# Designing a minibinder for a Sporosarcina HNH protein

Target, an HNH endonuclease signature motif containing protein from an unclassified Sporosarcina: MRQCRHPSCRVLIPFTDTYCERHIRTVNQSYDKAKQRSNPVYAAFYQTTAWRNTRKVALMRDDWLCQHCLNKGKHKTAEMVDHIIPTLVDWEKRLELDNLQSLCNACHNKKTAKDVSKYRKSPPGAF

Starting binder, 94 residues: MIEFKAKEVKSKKAIIPYDNEVFGVPVIKLKNGARAKIFVLITPDSVEVVVFLKGKRAPLSRRRVKAKNEEEKEKAIEELLEKAFEALKKYAER

A model of the two together, with the target as the first chain:
Amino acid sequence: MRQCRHPSCRVLIPFTDTYCERHIRTVNQSYDKAKQRSNPVYAAFYQTTAWRNTRKVALMRDDWLCQHCLNKGKHKTAEMVDHIIPTLVDWEKRLELDNLQSLCNACHNKKTAKDVSKYRKSPPGAF
Amino acid sequence: MIEFKAKEVKSKKAIIPYDNEVFGVPVIKLKNGARAKIFVLITPDSVEVVVFLKGKRAPLSRRRVKAKNEEEKEKAIEELLEKAFEALKKYAER
């Protein structure tokens, strides 16, 4: 067990996690807002036919199962398709099927929080 | 979602719907033991066929053809499925 890494948080969590559920949500909300504010092209991308079609293919490839849960021997329905390398990090990989994985919301939240920590960038474009 | 089991495929046109735009060929077991999935995406103006090996995130093959009417779409499906089976045959012979 380890302590949640959010400042002043004392909640104990599994050592494989970085944040408790409350602070996973907080980190993800900050990231989502920054992504939306930083570039209207990024927000518009998710409305494109190219994205919608590629997302469907990724889900069918993954049998509609969360891939992180599947790696742990659990079968849980996917709820979204995640960019392994985020679009803010590498825009050119936005439609590459090998950069897409189907995740449940819980695994997506954990992965997003790890991405925020890993890439250590101020949210772009608060301007 | 309907899971398809590998069965003998008797026609290159044997596809099964998942929704209005996405269809699949039943899971194919290759002679080298690998399993493959083929998906057909039909939109108002195109046909796309994607081939995956089970357990691989990257497609073995991904091809798209413009096709606006039913005749063009039927021809595109046949052509793209033939190329998909060619890619699988080459992989199985490695």
């Amino acid at each position: 067990m380890r302590q949640c890494r959010h400042p002043s948080c004392r909640v104990l969590i599994p050592f494989t996690d970085t944040y408790c559920e409350r602070h996973i949500r907080t980190v993800n909300q900050s990231y989502d807002k920054a992504k939306q504010r930083s570039n209207p092209v990024y927000a518009a991308f998710y409305q494109t036919t190219a994205w919608r079609n590629t997302r469907k293919v990724a889900l069918m490839r993954d049998d509609w199962l969360c891939q992180h849960c599947l790696n742990k021997g659990k079968h849980k329905t996917a709820e979204m398709v995640d960019h392994i390398i985020p679009t803010l990090v590498d825009w050119e990989k936005r439609l590459e099927l090998d950069n897409l994985q189907s995740l449940c919301n819980a695994c997506h939240n954990k992965k997003t929080a790890k991405d925020v920590s890993k890439y250590r960038k101020s949210p772009p474009g608060a301007f | 979602m309907i899971e398809f089991k590998a069965k003998e495929v008797k026609s290159k046109k044997a596809i099964i719907p998942y929704d209005n735009e996405v269809f699949g060929v039943p899971v194919i077991k290759l002679k080298n033991g690998a399993r493959a999935k083929i998906f057909v995406l039909i939109t108002p103006d195109s046909v796309e066929v994607v081939v995956f090996l089970k357990g691989k995130r990257a497609p073995l093959s991904r091809r798209r053809v413009k096709a606006k009417n039913e005749e063009e779409k039927e021809k595109a499906i046949e052509e793209l499925l033939e190329k998909a089976f060619e890619a699988l045959k080459k992989y199985a012979e490695r």

The site combines the target's helical residues Asn53, Lys56, Val57, Met60 and Arg61 with its loop residues Asp63, Ile84, Leu97 and Asp98. The binder meets this partly hydrophobic, partly charged surface with strands and loops. All structures and outcomes here are computed, with no experimental check. Every replacement is in the binder, and each design is built from and compared with the best design so far.

## Design 1

Binder loop residue Arg57 lies against target Arg61, Ile84 and Asp98, and its backbone hydrogen-bonds to that like-charged arginine. Does p.Arg57Glu improve predicted binding?

Result: No, it makes predicted binding far worse, and no reliable pose emerges. Glutamate might seem to suit target Arg61, but the neighboring Asp98 may repel it.

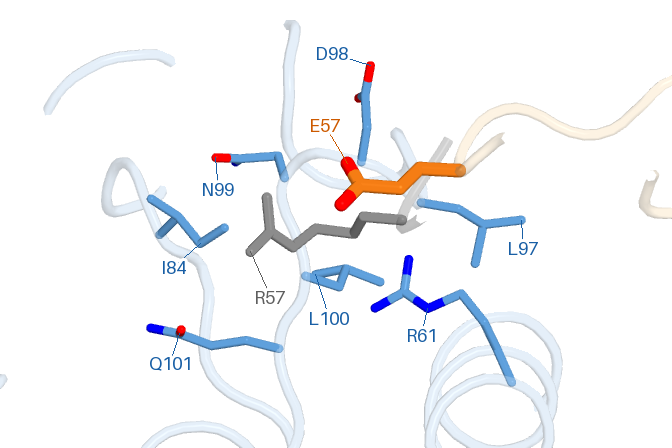
Replacement p.Arg57Glu near target Arg61, Ile84 and Asp98, with the old side chain gray, the new one orange and target residues blue. The close-ups each come from a single predicted structure, whose polar contacts are dashed; only those that persist from model to model count as bonds in the text.

## Design 2

On the binder's strands, Phe39 touches target Met60 and Arg61, Val51 has no steady partner, and Arg62 touches target Leu97 while hydrogen-bonding to target Thr54 and the Leu95 backbone. Does p.Phe39Ala + p.Val51Ser + p.Arg62Gln raise, lower or preserve predicted binding?

Result: It raises it, and all three carry forward. Ala39 keeps only target Met60, and Gln62 grazes target Leu97. Binder Lys37 loses a hydrogen bond, but binder Arg57 gains a salt bridge to target Asp98. That bridge may help, though no single replacement can be credited.

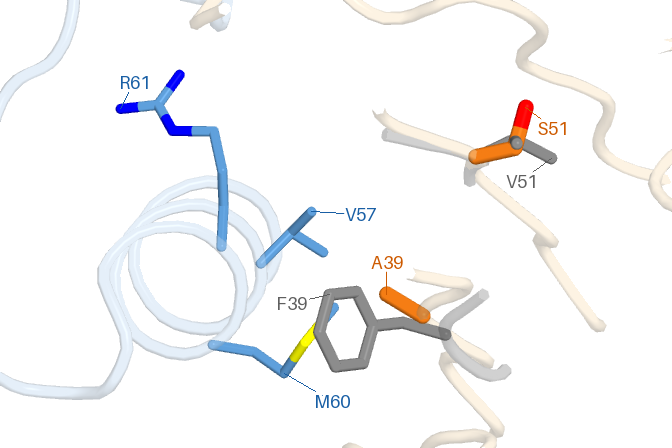
Replacements p.Phe39Ala + p.Val51Ser with target Val57, Met60 and Arg61.

## Design 3

Binder Ala39 touches target Met60. Would p.Ala39His be a gain or a loss for binding?

Result: A predicted loss. His39 reaches target Val57 as well as Met60, so the contacts do not explain the drop. A polar ring may be costly to bury here.

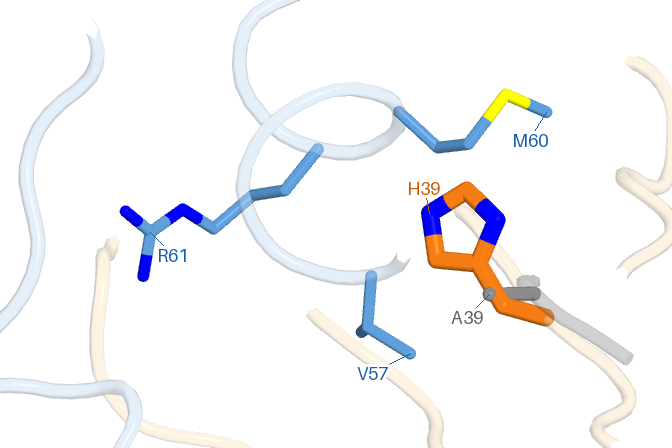
Replacement p.Ala39His beside target Val57, Met60 and Arg61.

## Design 4

On binder strand 3, Leu41 rests on target Asn53 and Thr43 grazes it, while binder loop residue Pro59 meets target Leu97. Does p.Leu41Tyr + p.Thr43Glu + p.Pro59Tyr improve binding?

Result: No, predicted binding is far worse, and the binder cannot be placed confidently. Added bulk, added charge or the loss of proline's rigidity could be responsible.

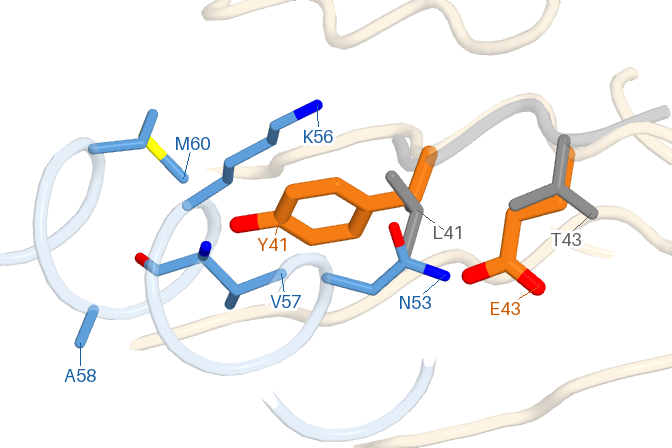
Replacements p.Leu41Tyr + p.Thr43Glu laid onto the earlier pose, near target Asn53 and Val57.

## Design 5

Neither binder Gly24, on strand 1, nor Val25, in the adjoining loop, steadily touches the target. Does p.Gly24Gln + p.Val25Leu raise, lower or preserve binding?

Result: It raises predicted binding, and both are kept. Gln24 takes over from binder Val22 against target Met60, while Leu25 has no steady partner. Binder Glu21 and Val22 now engage target Asn53, and binder Asp19 meets target Lys56. Better coverage of the helix may explain the pair's effect.

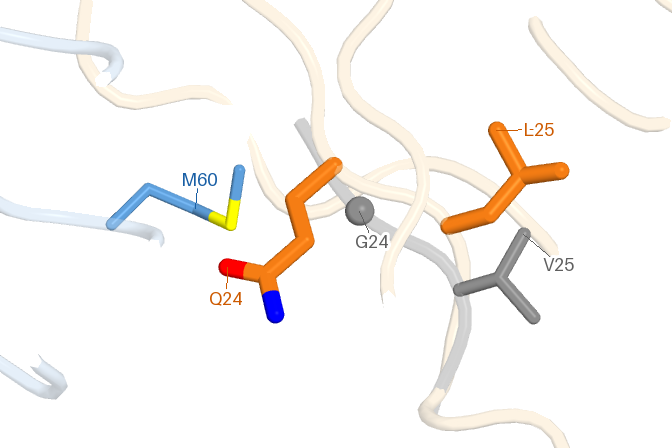
Replacements p.Gly24Gln + p.Val25Leu with target Met60.

## Design 6

Binder loop residue Tyr18 touches target Met60 and Trp64, and binder Glu21 hydrogen-bonds to target Asn53. Phe52, on binder strand 4, contacts target Val57, Met60, Arg61 and Leu97. Would p.Tyr18Asn + p.Glu21Gln + p.Phe52Tyr be a gain or a loss?

Result: A large predicted loss, with no dependable pose. Removing one ring and adding a hydroxyl to another may spoil hydrophobic packing.

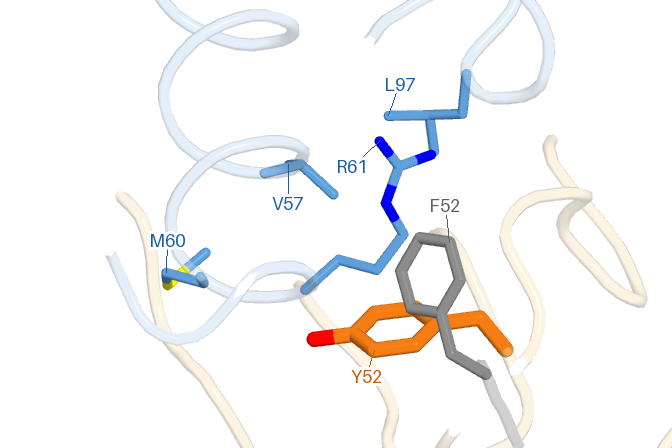
Replacement p.Phe52Tyr among target Val57, Met60, Arg61 and Leu97.

## Design 7

Binder Tyr18 and Gln24 share target Met60, while binder Arg57 holds target Asp98 by a salt bridge and a hydrogen bond to its backbone. Does p.Tyr18Phe + p.Gln24Trp + p.Arg57Lys improve binding?

Result: No, predicted binding falls sharply. Phe18 loses steady contact, Trp24 stays on target Met60, and Lys57 forms neither bond to target Asp98. Positive charge alone may not substitute for arginine's branched tip, though the other replacements could contribute.

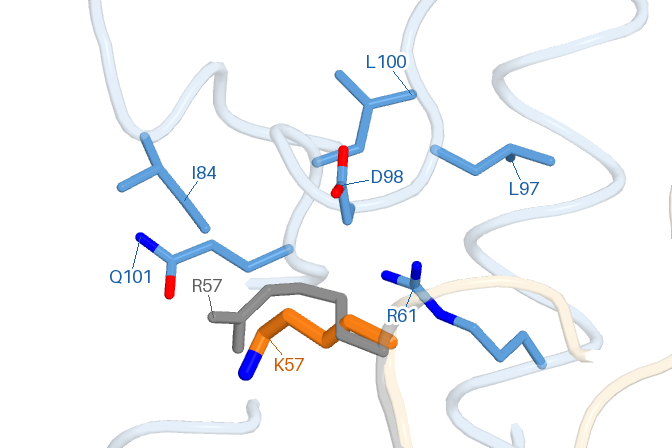
Replacement p.Arg57Lys near target Arg61, Ile84 and Asp98.

## Design 8

In the best design so far, binder Ala39 touches only target Val57. Does p.Ala39Phe raise, lower or preserve binding?

Result: It raises predicted binding and carries forward. The restored phenylalanine spans target Val57, Met60 and Arg61, and binder Lys37 regains its hydrogen bond to the target's Arg61 backbone. A nonpolar ring probably fills this patch well, suggesting that Design 2 improved despite its alanine.

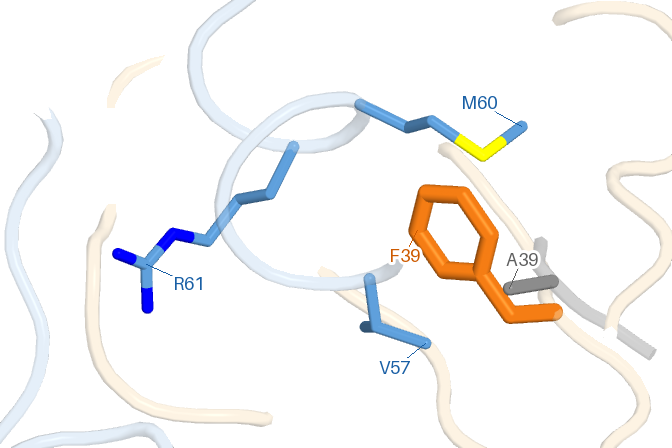
Replacement p.Ala39Phe beside target Val57, Met60 and Arg61.

## Design 9

Binder loop residues Glu21, Ala58 and Pro59 touch target Asn53, Asp98 and Leu97, respectively. Would p.Glu21Lys + p.Ala58Trp + p.Pro59Leu be a gain or a loss?

Result: A large predicted loss, leaving the pose uncertain. Bulkier residues may distort the loop carrying binder Arg57, but the charge reversal could also matter.

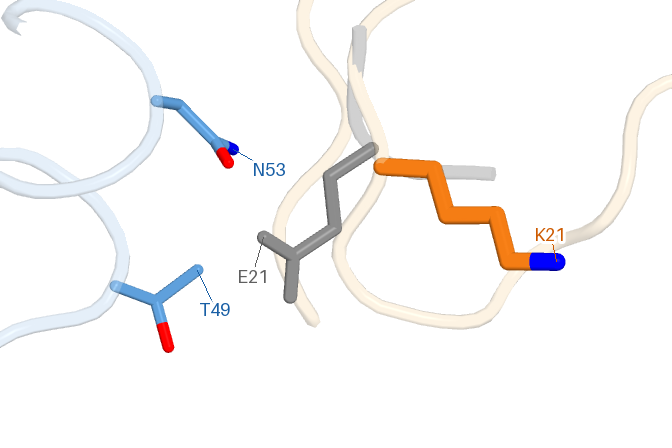
Replacement p.Glu21Lys near target Thr49 and Asn53.

## Design 10

Lys37, on binder strand 3, forms a salt bridge with target Asp63 and hydrogen-bonds to the target's Met60 and Arg61 backbone. Binder Phe52 covers target Val57, Arg61 and Leu97, and binder Lys56 grazes that arginine. Does p.Lys37His + p.Phe52Tyr + p.Lys56Tyr improve binding?

Result: No, predicted binding is much worse. His37 has no steady partner, and Tyr52 retains only target Arg61, which binder Tyr56 just brushes. Losing polar and hydrophobic anchors together is the likely cause.

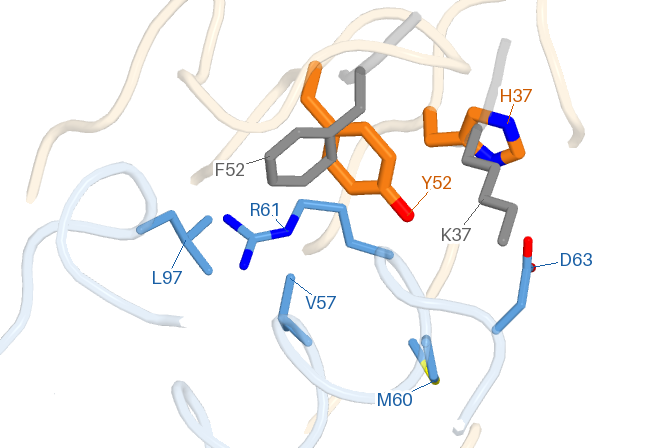
Replacements p.Lys37His + p.Phe52Tyr with target Val57, Arg61, Asp63 and Leu97.

## Design 11

Binder Val22, on strand 1, touches target Asn53 and Lys56. Binder Phe52 spans target Val57 and Leu97, and binder Arg57 pairs with target Asp98. Does p.Val22Thr + p.Phe52Tyr + p.Arg57Glu raise, lower or preserve binding?

Result: It greatly lowers predicted binding, and no convincing complex appears. The glutamate, damaging by itself in Design 1, may be explanation enough.

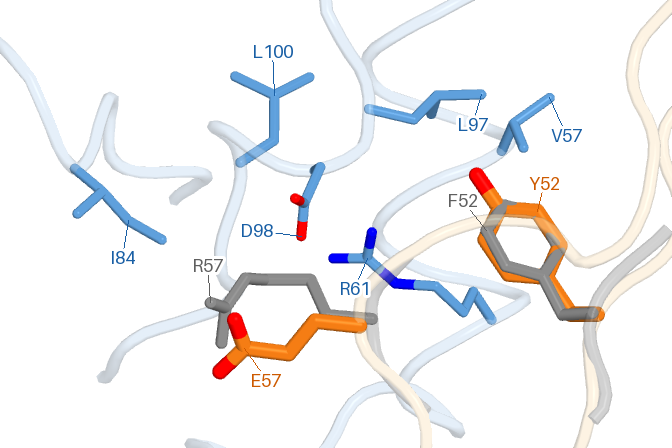
Replacements p.Phe52Tyr + p.Arg57Glu laid onto the earlier pose, near target Val57, Arg61, Leu97 and Asp98.

## Design 12

Binder Glu21 touches target Asn53, while binder Phe52 and Arg57 both lean on target Arg61 and reach the target's Leu97 and Asp98, respectively. Would p.Glu21Gln + p.Phe52Lys + p.Arg57Tyr be a gain or a loss?

Result: A large predicted loss, without a trustworthy pose. Lysine probably suits the hydrophobic patch poorly, and tyrosine cannot supply a salt bridge.

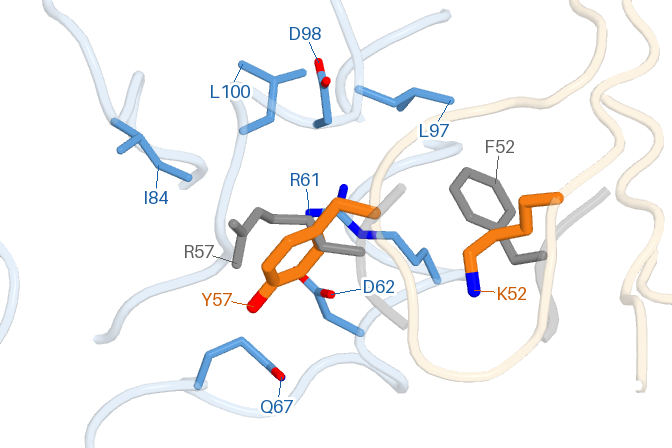
Replacements p.Phe52Lys + p.Arg57Tyr with target Arg61, Ile84, Leu97 and Asp98.

## Design 13

Binder Glu21 meets target Asn53, binder Lys37 pairs with target Asp63, and binder Phe39 covers target Val57, Met60 and Arg61. Does p.Glu21Asp + p.Lys37Arg + p.Phe39Trp improve binding?

Result: No, predicted binding drops steeply. Asp21 only skims target Thr49 and Asn53, Arg37 has no steady partner, and Trp39 loses target Arg61. Binder Arg57 also loses its salt bridge. Each replacement keeps its chemical class, so size and shape probably matter.

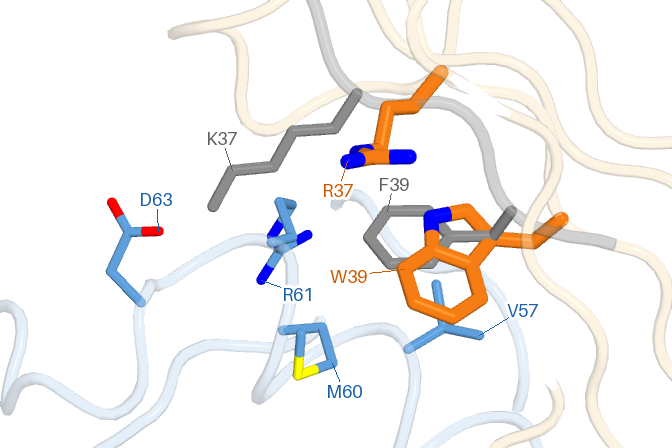
Replacements p.Lys37Arg + p.Phe39Trp with target Val57, Met60, Arg61 and Asp63.

## Design 14

Binder Val22 rests on target Asn53 and Lys56. In a binder loop, Lys54 grazes target Asp63 and Arg57 holds target Asp98. Does p.Val22Ile + p.Lys54Asp + p.Arg57Leu raise, lower or preserve binding?

Result: It lowers predicted binding severely, and the pose is unresolved. Removing positive charges and adding a negative one near the target's aspartates is a plausible cause.

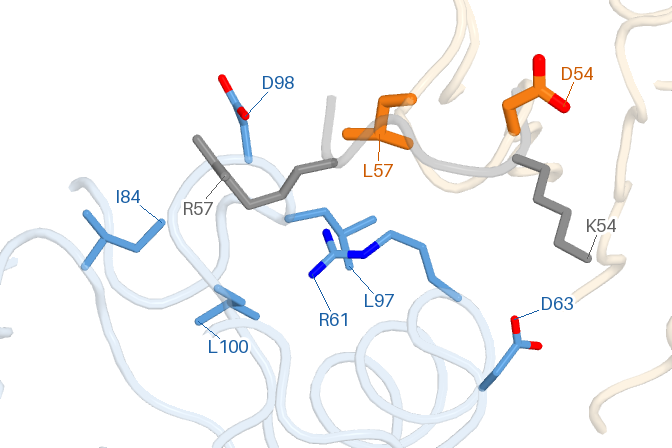
Replacements p.Lys54Asp + p.Arg57Leu laid onto the earlier pose, near target Arg61, Asp63 and Asp98.

## Design 15

Binder Arg57 nestles against target Arg61 and Ile84 while bonding to target Asp98. Would p.Arg57Trp be a gain or a loss?

Result: A large predicted loss. Trp57 keeps those neighbors and adds target Gln67 and Gln101, but lacks the salt bridge and hydrogen bond to target Asp98. Extra packing apparently cannot compensate.

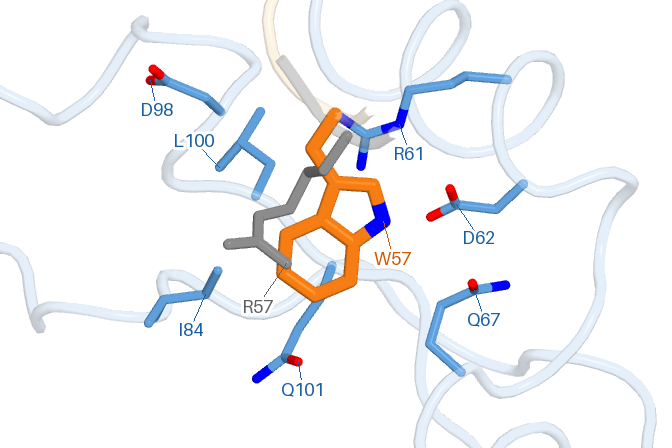
Replacement p.Arg57Trp among target Arg61, Gln67, Ile84, Asp98 and Gln101.

## Design 16

Binder Phe52 sits against target Val57, Arg61 and Leu97. Does p.Phe52Leu improve binding?

Result: No, it makes predicted binding far worse. Leu52 reaches only target Arg61, and binder strand 3 picks up contacts with target Thr49 and Asn53. Leucine seems too small to span the patch, letting the binder shift.

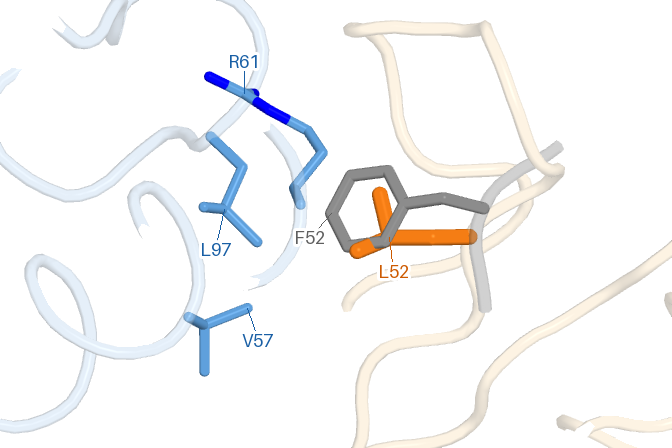
Replacement p.Phe52Leu with target Val57, Arg61 and Leu97.

## What the target favors

Design 8 is the best overall, with a confidently modelled interface and far better predicted binding than the start. It carries p.Gly24Gln + p.Val25Leu + p.Val51Ser + p.Arg62Gln.

Final binder: MIEFKAKEVKSKKAIIPYDNEVFQLPVIKLKNGARAKIFVLITPDSVEVVSFLKGKRAPLSQRRVKAKNEEEKEKAIEELLEKAFEALKKYAER

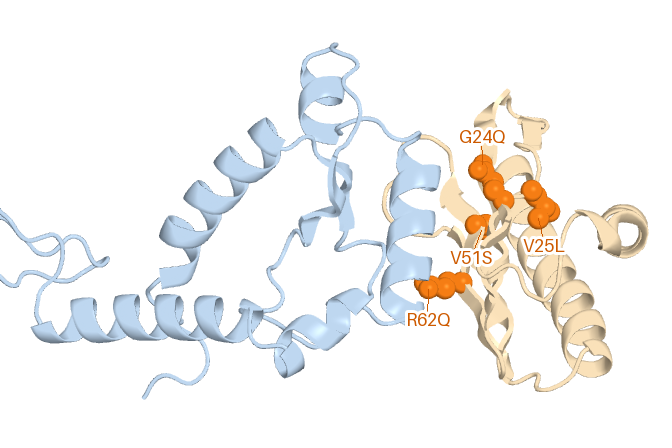
The final complex, with the target pale blue, the binder pale orange and side chains that differ from the start as orange spheres.

The predictions favor phenylalanines at binder positions 39 and 52, together covering target Val57, Met60, Arg61 and Leu97, and arginine at binder position 57, bonding to target Asp98. Single replacements support all three choices. Evidence from combined replacements is less direct, but favors binder Lys37 against target Asp63, binder Gln24 against target Met60, and the compact binder Ala58 and Pro59 beside target Asp98 and Leu97.

The predictions argue against alanine or histidine at binder position 39, leucine at 52, and an acidic or bulky aromatic residue at 57. Tryptophan at 39, tyrosine or lysine at 52, and even lysine at 57 also look risky, though they appear only in combinations. Throughout, the computed results favor matching shape and polar partners over simply adding contacts.